Scientist: A phenylalanine sits in a short helix near the N-terminus of our target, an SDR family NAD(P)-dependent oxidoreductase from Gammaproteobacteria. Facing it is a 94-residue minibinder.

Target: MGTVPKQFGAITHLVNNAGSLMKQSRLIDISAERIRKVINTNVIGSFICCREAIKHMPFGGSIVNVGSAASRLGAPNEYIDYAASKGAIDSLTTGLSLELAAQNIRVNCVRPGCIYP

Starting binder: GRRIKVSAKKLKKALAALRKKFPKLVFIGSAEVELKDPDSDPRVRVFFIQFRDDDGGTPNAFAINSNSPKIREITRALVEALAEEEEEEEEEEQ

Modelled complex:
Amino acid sequence: MGTVPKQFGAITHLVNNAGSLMKQSRLIDISAERIRKVINTNVIGSFICCREAIKHMPFGGSIVNVGSAASRLGAPNEYIDYAASKGAIDSLTTGLSLELAAQNIRVNCVRPGCIYP
Amino acid sequence: GRRIKVSAKKLKKALAALRKKFPKLVFIGSAEVELKDPDSDPRVRVFFIQFRDDDGGTPNAFAINSNSPKIREITRALVEALAEEEEEEEEEEQ
Repeated sequence: MGTVPKQFGAITHLVNNAGSLMKQSRLIDISAERIRKVINTNVIGSFICCREAIKHMPFGGSIVNVGSAASRLGAPNEYIDYAASKGAIDSLTTGLSLELAAQNIRVNCVRPGCIYP
Repeated sequence: GRRIKVSAKKLKKALAALRKKFPKLVFIGSAEVELKDPDSDPRVRVFFIQFRDDDGGTPNAFAINSNSPKIREITRALVEALAEEEEEEEEEEQ
């Protein structure tokens, strides 16, 4: 989005799905390096992608951030770092939705994992 | 967590569902780029995909954050399948 190919013109839709899962572990066994990697990929990457896409939505558009039910449920004994990163996506979505309303850019979050239990 | 795994069977179902819902969707083109930010450590990979539906409107340009290797593989496979369908239809019309 620093470099949108010329043939594409303005962007109308962004699907922001940067979620990476790591091996299931309890928090006591999760290294700071793993936590940093999860946060960089899922959170910082999502912020950057949104920031750059907005520059190319002069006619409005739609952003869908892919969250997870884990943000609410916590993912104990599996990946609390991932769950926390998806909580950040919930907050990013809310903040951008409010900030971009006047620009006709809709921002929503979908949370797979508990849709039809 | 729900994650998409690359599977030929799942890809075929997704293509069929897409064509059933949007039978006149026309694939225009795609590009995969890596965003570079000199002050940022995370690399962000994005697929750009452009479609036109047959209602005569402005083409839709989709950007898909593809930092996840599995999402990147699935997206690439979908784009390749769509491109092959358009080539086959053009050959039959000649």

How do they meet?

Colleague: Every structure and outcome here is computed, not measured. That phenylalanine, the target's F8, touches binder residues A31, F48 and Q50. The binder's third strand pairs with the target backbone at H13 and V15, and binder D37 forms a salt bridge with target R51. Each trial changes the parent sequence, meaning the best design so far.

Scientist: What does A61V do to target engagement?

Colleague: Probably stronger engagement, so it enters the parent sequence. In the third strand, alanine only makes hydrogen bonds with target T12 and H13. Valine keeps them and adds contact with target F8 and I11. Its branched, nonpolar side chain suits a strand and likely fills space beside that hydrophobic pair.

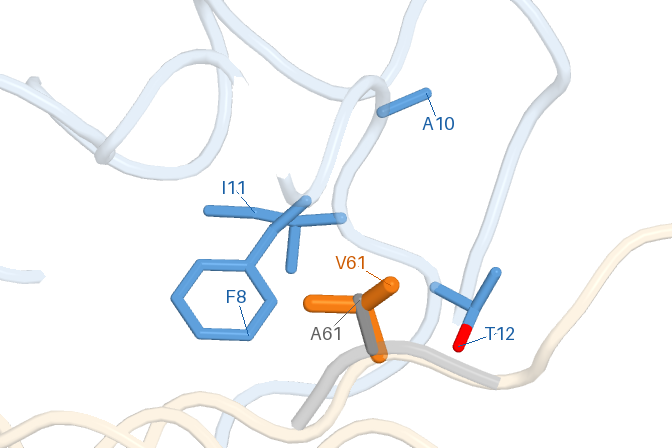
A61V with target F8, A10, I11 and T12, showing the old side chain in gray, the new one in orange and the target's residues in blue. Each close-up shows one of several predicted models, with close polar atoms joined by dashes; the text follows the consensus of the predictions, so the two can differ.

Scientist: What binding do you expect from N65Y, N67Q and T75S together?

Colleague: Likely comparable to the parent sequence, which stays. Further along that strand, N65 pairs with target V15, hydrogen-bonds to N16 and touches C49. Tyrosine trades the N16 bond for one to the target's T41 backbone, extends pairing to N17 and also covers A18, G45 and S46. Loop residue Q67 settles against target T41, position 75 has no steady contact either way, and binder V44 loses target G45. The extra contacts bring no clear benefit.

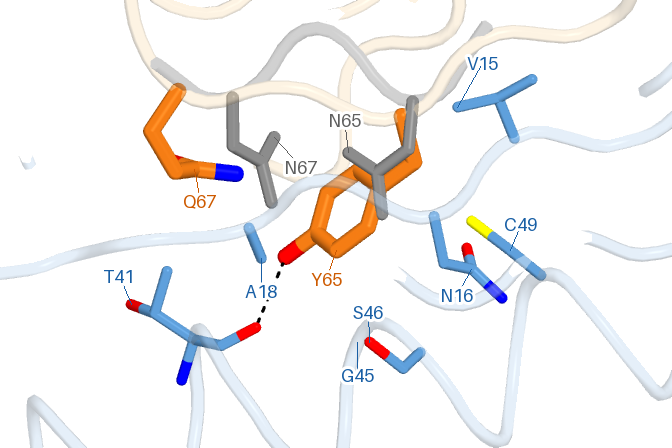
N65Y and N67Q with target V15, N16, A18, T41, G45, S46 and C49.

Scientist: How would you classify L35K, F62S and N65W combined?

Colleague: Predicted to be strongly affinity-reducing. The model cannot place this variant reliably. In the parent sequence, L35 grazes target G2 and E52, F62 rests on H13, and N65 sits by N16 and C49. Tryptophan may be too bulky, or serine too small, but the changes cannot be separated.

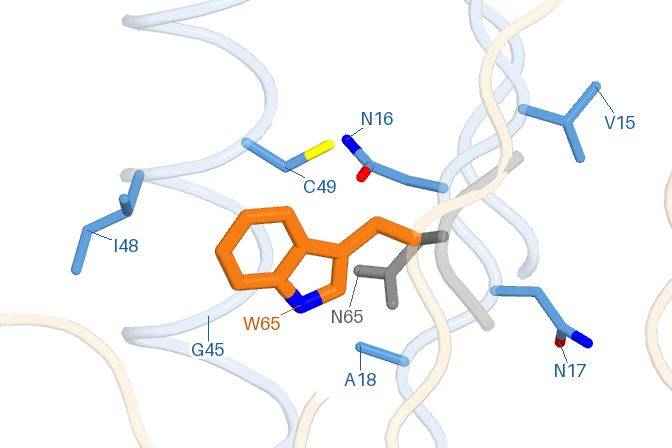
N65W with target V15, N16, N17, A18, G45, I48 and C49.

Scientist: What follows from Q50N?

Colleague: Probably much weaker engagement. This second-strand residue touches target F8 before and after, but the binder shifts position. Asparagine is one methylene shorter and less suited to strands, so it may not support the original fit.

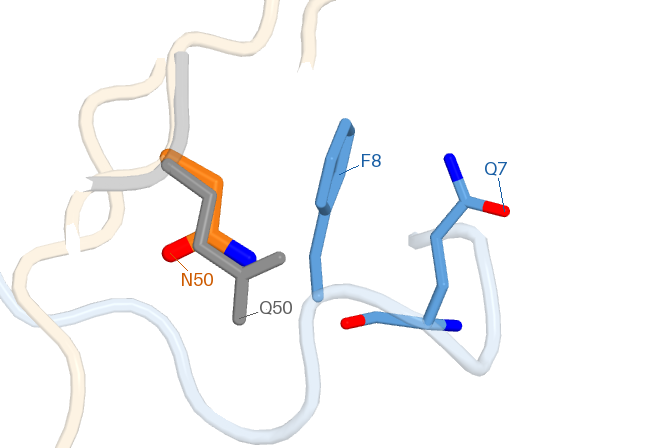
Q50N beside target Q7 and F8.

Scientist: How should F48G compare with the parent sequence?

Colleague: Binding is likely severely impaired. The second-strand ring lies against target V4, P5, F8 and I11, and with glycine no dependable arrangement emerges. Removing it presumably empties this hydrophobic patch and loosens the strand.

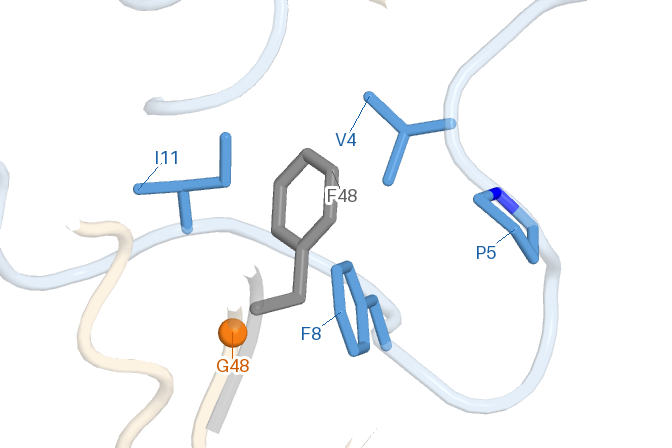
F48G with target V4, P5, F8 and I11.

Scientist: And which class is F48E?

Colleague: Sharply affinity-reducing, by prediction. Again the complex is uncertain. Glutamate offers some bulk, but burying its carboxylate where the ring met nonpolar side chains is probably costly.

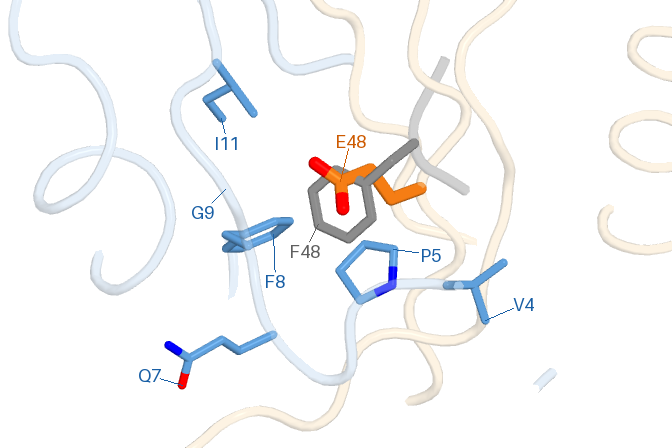
F48E with target V4, P5, Q7, F8, G9 and I11.

Scientist: What is the consequence of S30A, V44I and N65G?

Colleague: Probably weaker engagement. Position 30 only brushes target F8 either way. In the second strand, I44 keeps target G45 and I48 but loses C49. G65 pairs with target V15 and N17 but gives up asparagine's contacts with N16 and C49. Binder S66 and N67 gain contacts at target N17 and T41, yet uncovering C49 may outweigh them. No single change can be blamed.

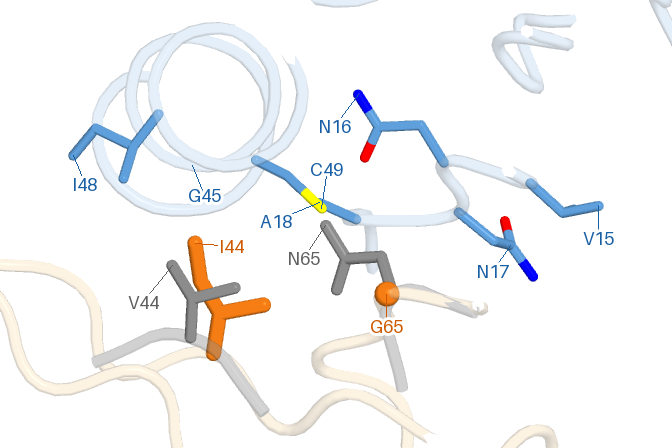
N65G and V44I with target V15, N16, N17, A18, G45, I48 and C49.

Scientist: What do you expect of P42V, N65Y and N67Q?

Colleague: Likely improved binding, and all three join V61 in the parent sequence. In its loop, V42 keeps proline's contacts with target N40 and I44 and swaps G45 for the more hydrophobic I48. Y65 again replaces asparagine's small footprint with a broad one, bonded to the target's T41 backbone, while Q67 reaches S20 and T41. Binder D37 gains target I48, and E73 and A77 gain N17. The earlier combination with T75S was level, which suggests P42V helps, but it is not tested alone.

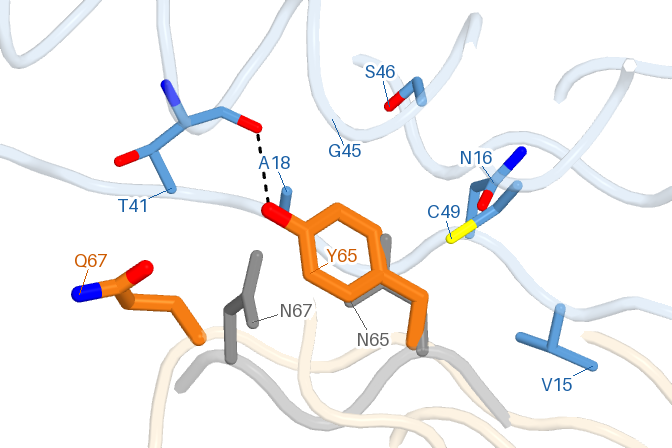
N65Y and N67Q with target V15, N16, A18, T41, G45, S46 and C49.

Scientist: Where does V46L fall?

Colleague: It is predicted to reduce affinity. Valine in the second strand hardly reaches target C49, whereas leucine contacts both C49 and M1. However, binder E73 loses target N17, and A81 loses V64. The longer side chain may nudge the binder's second helix out of place.

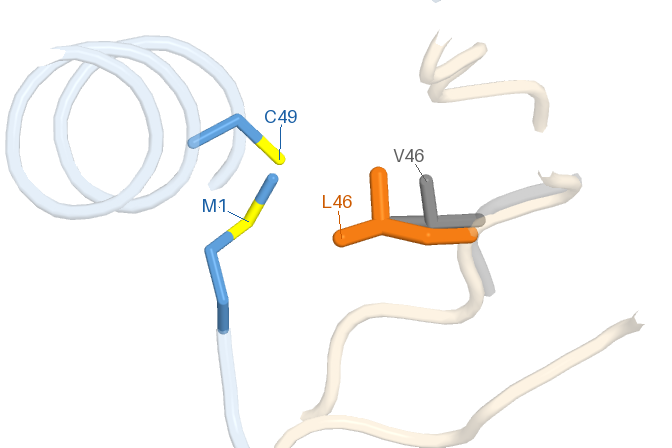
V46L with target M1 and C49.

Scientist: What happens to engagement with N60M?

Colleague: It probably weakens. Both side chains, in the third strand, only skim target T12 and H13. Binder S66 gains a bond to the target's N17 backbone, but V42 loses I48, and V44 loses G45 and C49. The local contacts don't explain those distant losses.

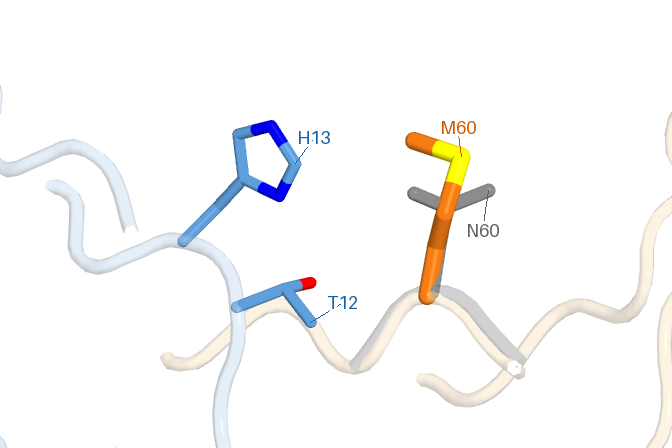
N60M beside target T12 and H13.

Scientist: And the expected outcome of Y65F?

Colleague: Likely impaired binding. The ring keeps tyrosine's packing and strand pairing, but the hydrogen bond to the target's T41 backbone disappears. Binder L35 gains target G2, while E73 and A77 lose N17, and A81 loses V64. Only the hydroxyl differs, so it seems to help anchor the ring.

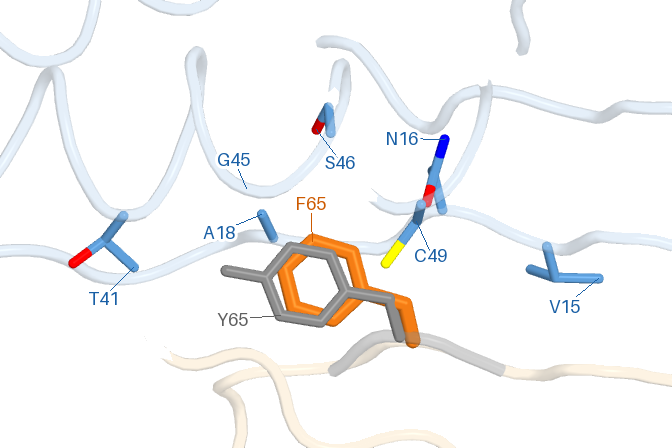
Y65F with target V15, N16, A18, T41, G45, S46 and C49.

Scientist: How do you classify A81Y?

Colleague: Affinity-reducing in the prediction. Alanine in the second helix fits against target V15 and V64, whereas tyrosine meets H13 instead. Binder E73 and A77 lose target N17, and V44 loses G45. The ring is probably too large for the helix to lie close.

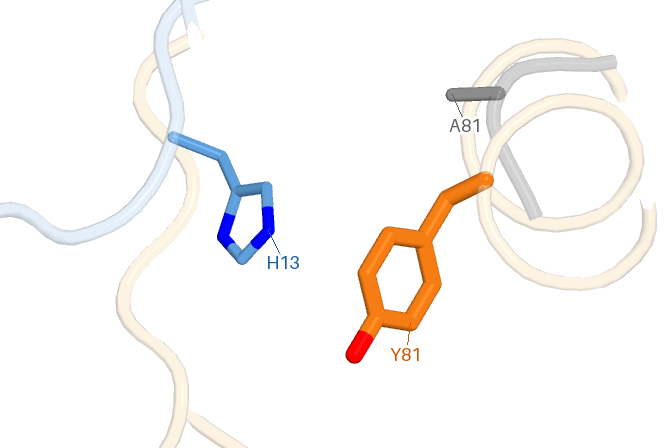
A81Y near target H13, with the old binder laid onto the new pose.

Scientist: What comes of I4V, I49V and T58R?

Colleague: Probably weaker engagement. Binder positions 4 and 49 make no lasting target contact before or after. In a loop, R58 reaches target F59, which threonine does not, but binder V44 loses C49, and E73 and A77 lose N17. Trimming the isoleucines might disturb the binder's own packing, though the cause is unresolved.

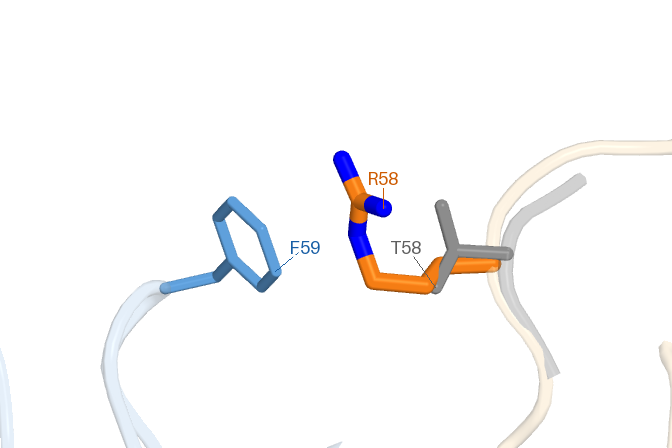
T58R beside target F59.

Scientist: How should A31P fare?

Colleague: Binding is likely greatly impaired. This first-strand position still touches target F8. Binder L35 gains target E52 and E85 forms a salt bridge with R106, but Y65 loses its packing on N16 and E73 its bond to N17. Proline lacks a backbone NH and may distort the binder's sheet.

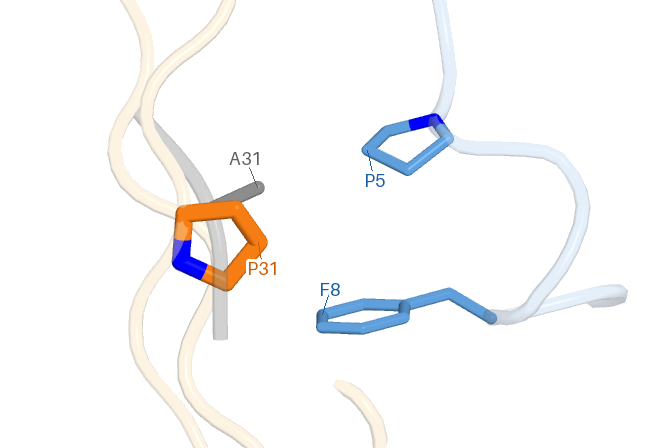
A31P with target P5 and F8.

Scientist: Which class fits F48K, F62W and S66E?

Colleague: Predicted affinity-reducing, with the binder repositioned. K48 loses the ring's contacts with target V4 and P5 but still touches F8 and bonds to its backbone. W62 adds target V15 and a hydrogen bond to H13, and E66 bonds to N17, which serine only grazes. Binder L35 gains target C49 and E52, while V33 loses P5, V42 loses I48 and V44 loses C49. Lysine's long carbon chain may partly replace the ring, but the companion changes obscure its role.

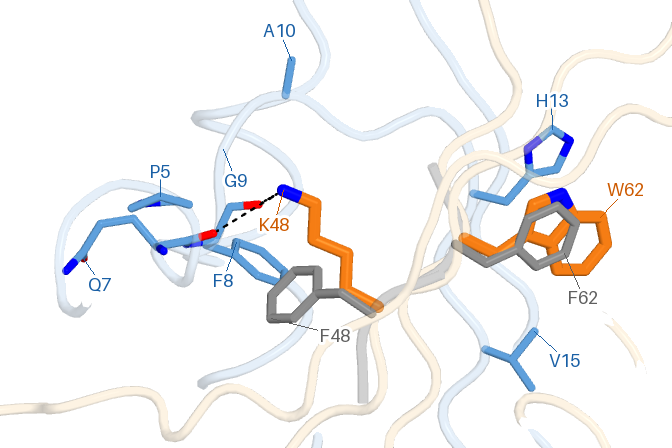
F48K and F62W with target P5, Q7, F8, G9, A10, H13 and V15.

Scientist: What would I64P, S66R and A77R do?

Colleague: Engagement is probably far weaker, and no trustworthy complex appears. In the parent sequence, I64 rests on target V15, while S66 and A77 lie by N17. Proline could disrupt the pairing strand, and the arginines could crowd that region, but their shares are unknown.

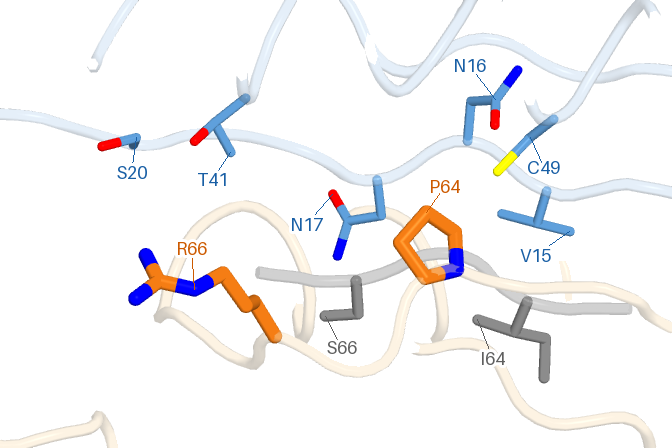
I64P and S66R with target V15, N16, N17, S20, T41 and C49, the variant laid onto the earlier design's pose.

Scientist: Which design is best overall?

Colleague: The one carrying P42V, A61V, N65Y and N67Q. Its interface is modelled with confidence, and its predicted binding is far better than the starting design's.

Final binder: GRRIKVSAKKLKKALAALRKKFPKLVFIGSAEVELKDPDSDVRVRVFFIQFRDDDGGTPNVFAIYSQSPKIREITRALVEALAEEEEEEEEEEQ

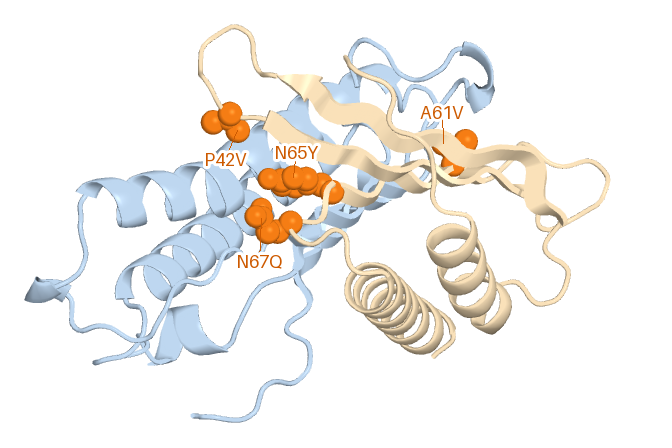
The whole final complex, with the target in pale blue, the binder in pale orange and side chains that differ from the start as orange spheres.

Scientist: So what does this target want from a binder?

Colleague: The predictions favor a strand at binder positions 61 to 65, paired with the target's backbone from T12 to N17. Around target F8, they favor hydrophobic F48 and V61, with Q50 and A31 retained. At 65 they favor tyrosine, its ring against target G45, S46 and C49 and its hydroxyl toward the T41 backbone, accompanied by V42 and Q67. Compact side chains suit binder positions 46 and 81, apparently letting the second helix lie close. They disfavor proline in the strands, glycine or charge at 48, a shorter amide at 50, and added bulk that gains a local contact while displacing others.